Engineer: What surface does this nanobody cover?

Analyst: A largely helical face of a Rotatin N-terminal domain-containing protein from Guillardia theta, with hydrophobic patches bordered by charged side chains. Every structure here, and every gain, loss or lack of effect, is a computational estimate rather than a measurement.

Engineer: I have these sequences, each numbered sequentially rather than by an antibody scheme.

Target: MEVSSLVRKLGHESMQIRKHAMSSILFKIKQKLICIPQLWEADLMIFPLLLEWFNYPNAPLQQEVLELVHSICSAYPDAASTFTQVGAIPFFQEMKRHCNIALKECVGSVLNILLSTPRNENLVKDVLIRSKVKGLF

Starting nanobody: QVQLQESGGGLVQAGGSLRLSCAASGSIVSKSMMTWYRQAPGKQREWVATMFRIGRPFYASSVEGRFTLSRDNAKNTVYLQMNSLKPEDTAVYYCNLNRNGAQYWGQGTQVTVSS

Predicted complex (target, then binder):
Amino acid sequence: MEVSSLVRKLGHESMQIRKHAMSSILFKIKQKLICIPQLWEADLMIFPLLLEWFNYPNAPLQQEVLELVHSICSAYPDAASTFTQVGAIPFFQEMKRHCNIALKECVGSVLNILLSTPRNENLVKDVLIRSKVKGLF
Amino acid sequence: QVQLQESGGGLVQAGGSLRLSCAASGSIVSKSMMTWYRQAPGKQREWVATMFRIGRPFYASSVEGRFTLSRDNAKNTVYLQMNSLKPEDTAVYYCNLNRNGAQYWGQGTQVTVSS
Repeated sequence: MEVSSLVRKLGHESMQIRKHAMSSILFKIKQKLICIPQLWEADLMIFPLLLEWFNYPNAPLQQEVLELVHSICSAYPDAASTFTQVGAIPFFQEMKRHCNIALKECVGSVLNILLSTPRNENLVKDVLIRSKVKGLF
Repeated sequence: QVQLQESGGGLVQAGGSLRLSCAASGSIVSKSMMTWYRQAPGKQREWVATMFRIGRPFYASSVEGRFTLSRDNAKNTVYLQMNSLKPEDTAVYYCNLNRNGAQYWGQGTQVTVSS
């Protein structure tokens, strides 16, 4: 299954379809069948979808998805900057207040990375957004 | 095919209020993620607020407590209520709707806050 199809399914209304898609992504990364940048090369929705994952009731794989977010932010400053451009900082600040103790440390580590990451204004996907904005570009 | 129409921009004095609207053609607002961005002349695009499909909205620190994002599913419209406006809020505001990997953008609406 193509990476773009898996990413789109992370937002599916069926919990079982979301879980299968996430499990497949995590497995493929672990087995080195795909590399992490392919996630946003396939679809920029990966960034907000990874946040929204934690809004679903009884979301499965929370630790594994947090570890993926951590890996993305640690290795790819442009991706960390893109997370902040979809609201990741206030999102994880609120999540840290309410999540269980096992997740708090990982959320805190992600926040530290996001808060210490320089703004990167040369993202390729930002060029796509600008091309659709009249009068200013 | 979904179309977005932004409205509610204008000129207002500092301390005033405006309500921006982003209306979608079709019954899809409840199933979409909606984001507001803004861009002032000569500046980078700035994230303002996000309404996820599930959960509460989130705001940039520069607008937290002053701006409120809401949705009216019956009217297929997302609102950005902007209170206590400051000259720094002067920008073109853009609505983005994202559903199933498809992105839709409005044309932008100008907000100008005078001293």

The first round makes F52L and F58M in the binder's CDR2. What happens?

Analyst: Predicted binding is greatly reduced. Binder Phe52 rests against target Pro48, Leu51, Glu52 and Phe91, while Phe58 covers target Pro90, Phe91 and Glu94. The variant has no reliable placement, so its contacts are unknown. Leucine and methionine remain hydrophobic but may not replace two broad rings.

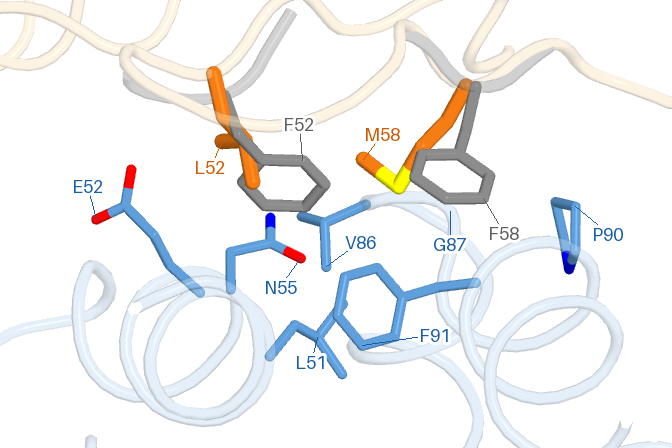
F52L and F58M overlaid on the earlier pose, with old side chains gray, new ones orange and target residues, including Leu51, Pro90 and Phe91, blue. Here and below, any dashes link polar atoms that lie close in one sampled model; some don't hold up in repeat predictions, and the text doesn't count them.

Engineer: What about R53K and F58Y, also in CDR2?

Analyst: Computed binding goes down. Like arginine, Lys53 hydrogen-bonds to target Gly11's backbone and forms a salt bridge with Glu52. It loses packing against Gly11 but adds a hydrogen bond to Tyr56. Tyr58 keeps the phenylalanine's partners, so the contacts offer no clear explanation.

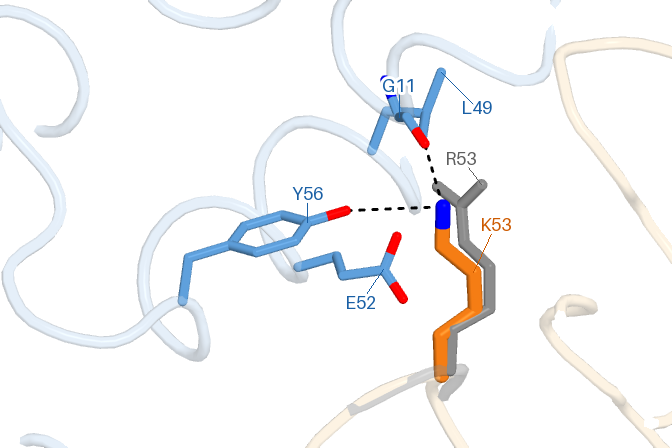
R53K beside target Gly11, Glu52 and Tyr56.

Engineer: And R56I with F58L, in the same loop?

Analyst: They are predicted to destabilize the complex severely, leaving no trustworthy pose. Isoleucine cannot reproduce binder Arg56's salt bridge to target Glu94, and leucine removes the ring over Pro90 and Phe91. Either could matter.

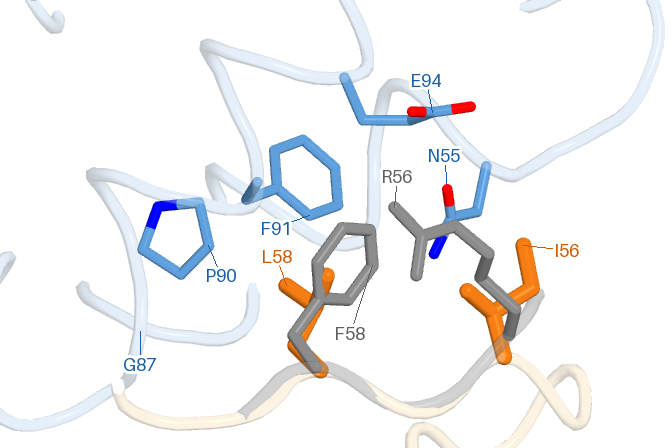
R56I and F58L overlaid on the earlier pose, near target Pro90, Phe91 and Glu94.

Engineer: Suppose F52E accompanies N100Y in CDR3?

Analyst: The modelled interface deteriorates sharply, with no dependable arrangement. Binder Asn100 only grazes target Arg8 beforehand. Glutamate at 52 would bring negative charge into a hydrophobic site beside target Glu52, a plausible mismatch.

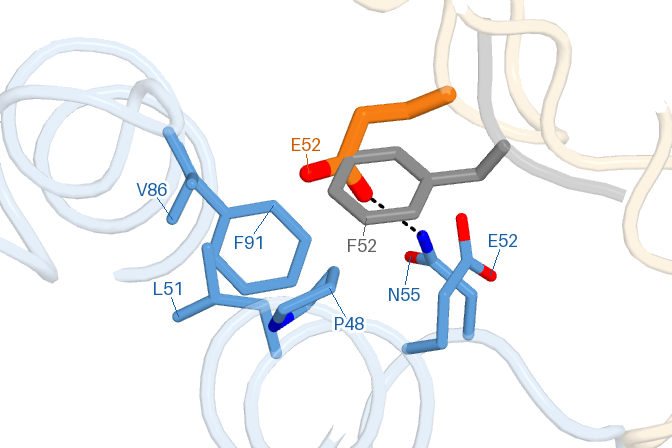
F52E near target Leu51, Glu52 and Phe91.

Engineer: How do M33I in CDR1 and G55S in CDR2 fare?

Analyst: Computed binding drops steeply. Binder Met33 spans target Met45, Pro48 and Glu52, whereas the shorter, branched isoleucine keeps only Pro48. Ser55 turns a faint contact with target Asn55 into packing and a hydrogen bond, but the binder shifts. Methionine's reach may be important.

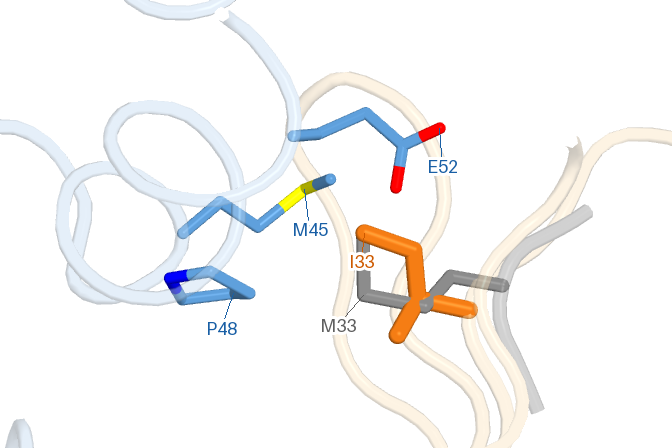
M33I near target Met45, Pro48 and Glu52.

Engineer: What comes of N98L and R99H in CDR3?

Analyst: Predicted binding is improved, and both mutations enter the parent sequence. Binder Asn98 meets only target Met45; leucine also reaches Pro48 and Leu49, although Met33 loses its Met45 contact. His99 just brushes target Glu13, where arginine has no lasting partner. Better coverage of the hydrophobic patch seems the likelier cause, but the mutations are not separated.

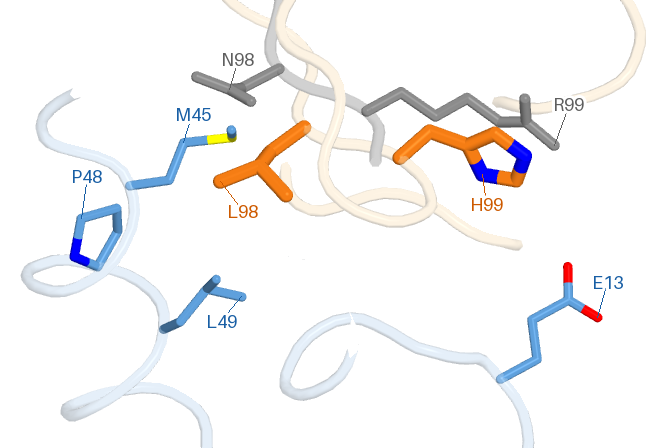
N98L and R99H with target Glu13, Met45, Pro48 and Leu49.

Engineer: From that parent, what do Y59H in CDR2 and N100D in CDR3 do?

Analyst: The modelled interface deteriorates. Binder position 59 hardly meets target Pro90 either way. Asp100 trades several glancing contacts for a salt bridge and backbone hydrogen bond with target Arg8. Those look favorable, so the loss is unexplained.

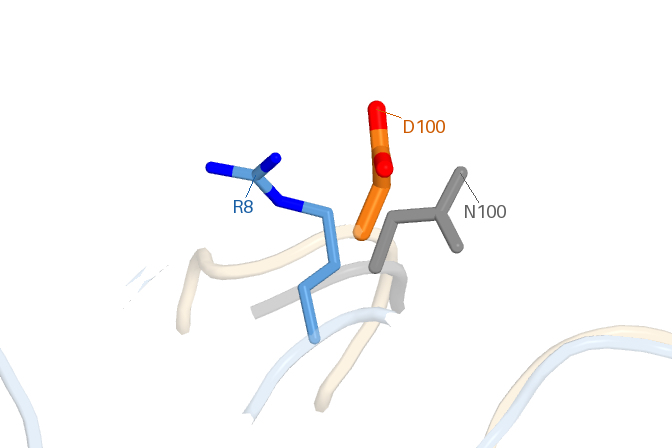
N100D beside target Arg8, with the old binder overlaid on the new pose.

Engineer: And F52Y with Q103W in CDR3?

Analyst: This pair is predicted to stabilize the complex and joins the parent sequence. Binder Tyr52 preserves the ring's contacts with target Leu51, Glu52 and Phe91. Trp103 retains glutamine's contact with target Met45 and adds Pro48. Its large indole may cover that patch better, though the credit belongs to the pair.

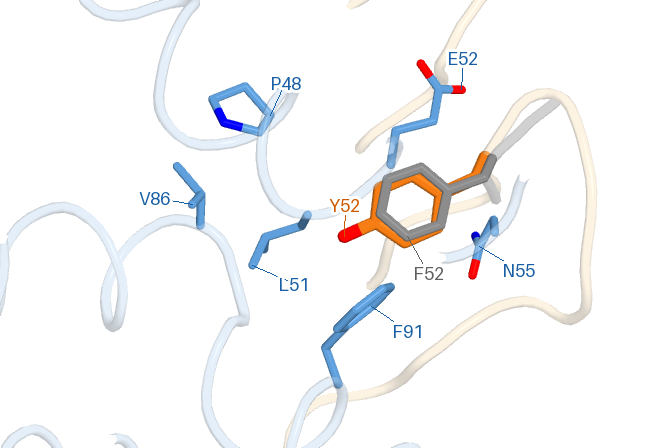
F52Y among target Leu51, Glu52 and Phe91.

Engineer: Now Y52I and L98V?

Analyst: Predicted binding falls dramatically, and the binder's position becomes uncertain. Isoleucine removes the ring beside target Phe91, while valine shortens the side chain that lies against Met45 and Leu49 in this parent. Hydrophobicity without the matching shape appears insufficient.

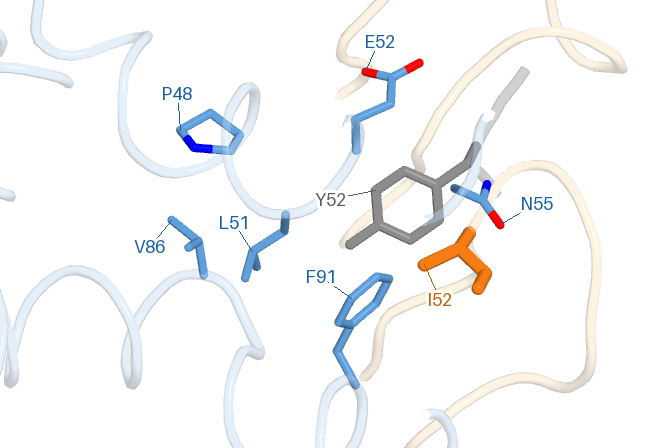
Y52I near target Leu51, Glu52 and Phe91.

Engineer: What about G101E and W103I, both in CDR3?

Analyst: Computed binding goes down substantially. Binder Glu101 leans on target Arg8, which glycine only skims, while Ile103 keeps Met45 but loses Pro48. Reduced coverage, or the loss of glycine's flexibility, could be responsible.

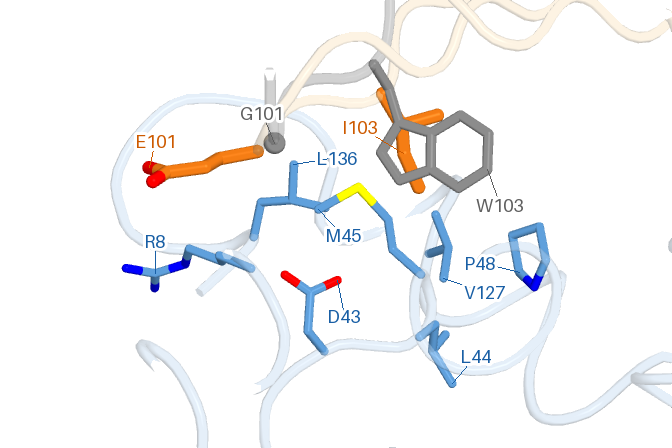
G101E and W103I near target Arg8, Met45 and Pro48.

Engineer: How does CDR2 take Y52P with I54Y?

Analyst: Predicted binding is reduced. Binder Tyr54 keeps the backbone hydrogen bond to target Asn55 and extends packing from Tyr56 to Asn55 and Pro57. However, Pro52 gives up the ring's contacts and scarcely reaches Asn55. Binder Arg53 also loses its salt bridge to target Glu52 and its hydrogen bond to Tyr56. These losses probably outweigh the gains.

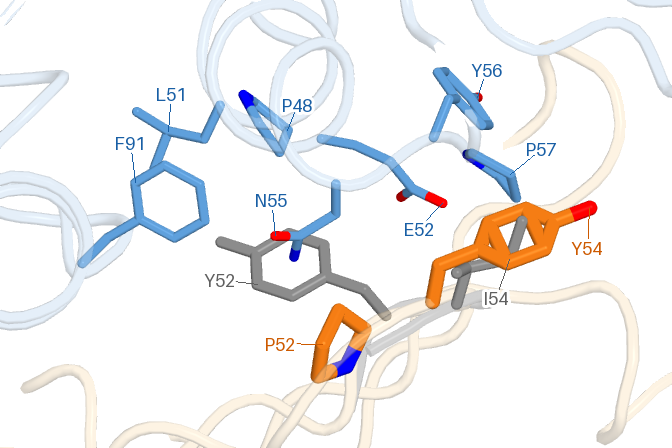
Y52P and I54Y with target Glu52, Asn55, Tyr56, Pro57 and Phe91.

Engineer: And M33L with L98Q?

Analyst: The modelled interface deteriorates greatly. Binder Leu33 keeps target Pro48 but loses Glu52, and polar Gln98 makes only fleeting contact with Met45 and Pro48. The binder moves, and its framework Gln44 lets go of target Arg119 and Glu121. Poorer central packing may unsettle the whole fit.

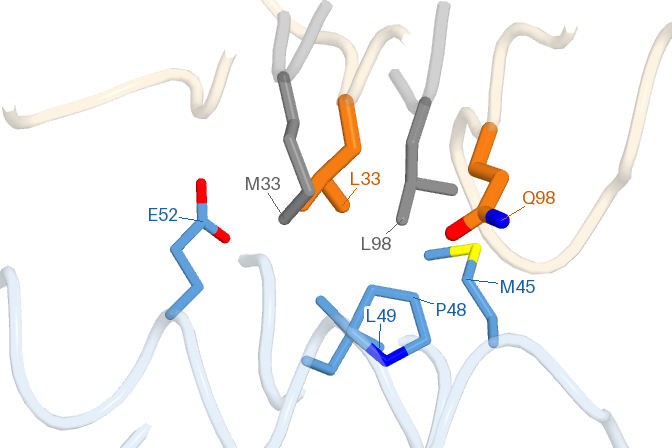
M33L and L98Q near target Met45, Pro48, Leu49 and Glu52.

Engineer: What follows from Y52F and L98F?

Analyst: They are predicted to destabilize the complex. Binder Phe52 keeps tyrosine's partners and adds target Pro48, while Phe98 keeps Met45 but swaps Leu49 for Leu44. The pose changes, and binder Trp103 loses Met45. A ring at 98 may be too bulky, though undoing the tyrosine could contribute.

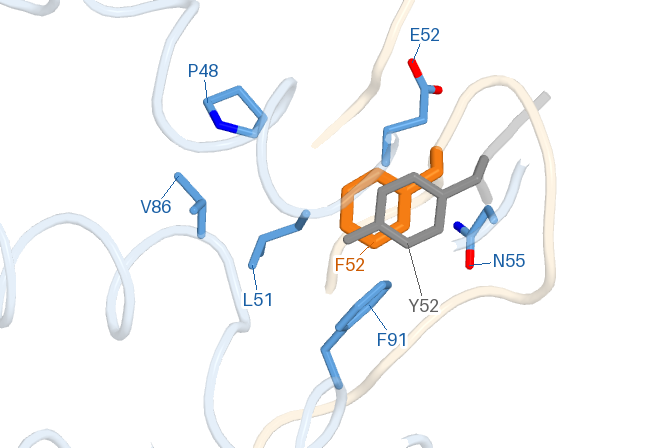
Y52F beside target Pro48, Leu51, Glu52 and Phe91.

Engineer: What about R56L and L98K?

Analyst: Computed binding plunges, and no convincing pose emerges. Binder Arg56 is only marginally in touch with target Glu94 in this parent. Lys98 would put a charge against hydrophobic Met45 and Leu49, which seems the greater liability.

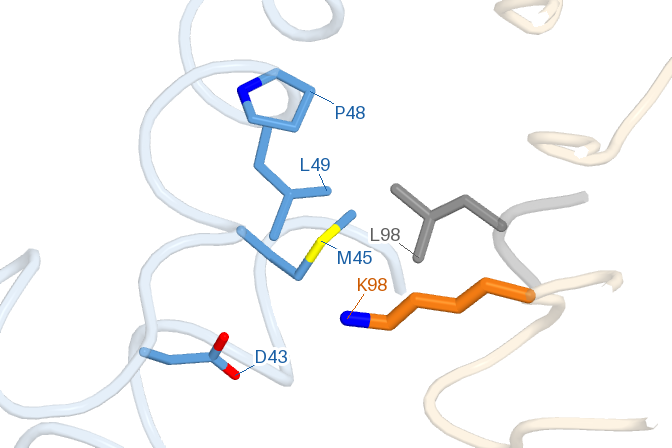
L98K near target Met45, Pro48 and Leu49.

Engineer: And Y52N with F58T?

Analyst: Predicted binding is severely reduced, again without a credible placement. Small polar side chains replace both binder rings around target Phe91, presumably leaving that patch poorly covered.

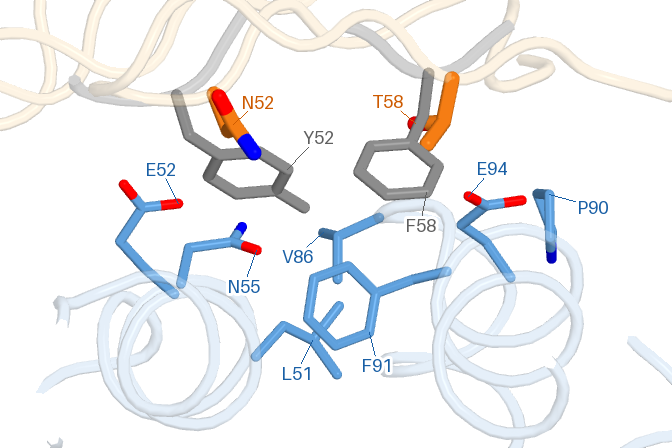
Y52N and F58T overlaid on the earlier pose, near target Leu51, Pro90 and Phe91.

Engineer: Which design comes out best overall?

Analyst: The one carrying F52Y, N98L, R99H and Q103W. Its predicted binding is far better than the starting design's, and its interface is modelled with confidence.

Final nanobody: QVQLQESGGGLVQAGGSLRLSCAASGSIVSKSMMTWYRQAPGKQREWVATMYRIGRPFYASSVEGRFTLSRDNAKNTVYLQMNSLKPEDTAVYYCNLLHNGAWYWGQGTQVTVSS

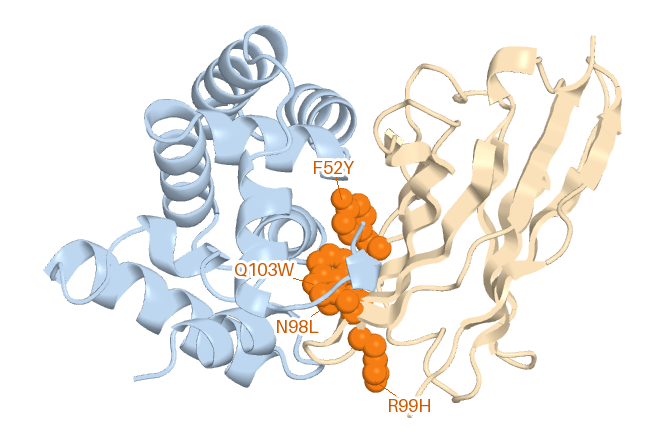
The final complex, with the target pale blue, the binder pale orange and side chains differing from the start as orange spheres.

Engineer: So what does this target want from a binder?

Analyst: The predictions favor well-fitted coverage of two hydrophobic patches. Around target Leu51, Pro90 and Phe91, that means aromatic binder residues, Tyr52 and Phe58, with framework Trp47 alongside. Around target Met45, Pro48 and Leu49, it means leucine at binder position 98, tryptophan at 103 and flexible methionine at 33.

Polar contacts surround these patches in the best model: binder Arg53 with target Gly11, Glu52 and Tyr56, Lys31 with Glu13, Ile54's backbone with Asn55, and Gln44 with Arg119 and Glu121.

The predictions argue against removing the rings at 52 or 58, putting a polar, smaller or bulkier residue at 98, or counting on an extra peripheral salt bridge. Every round changes two residues, so these preferences for individual positions remain inferences.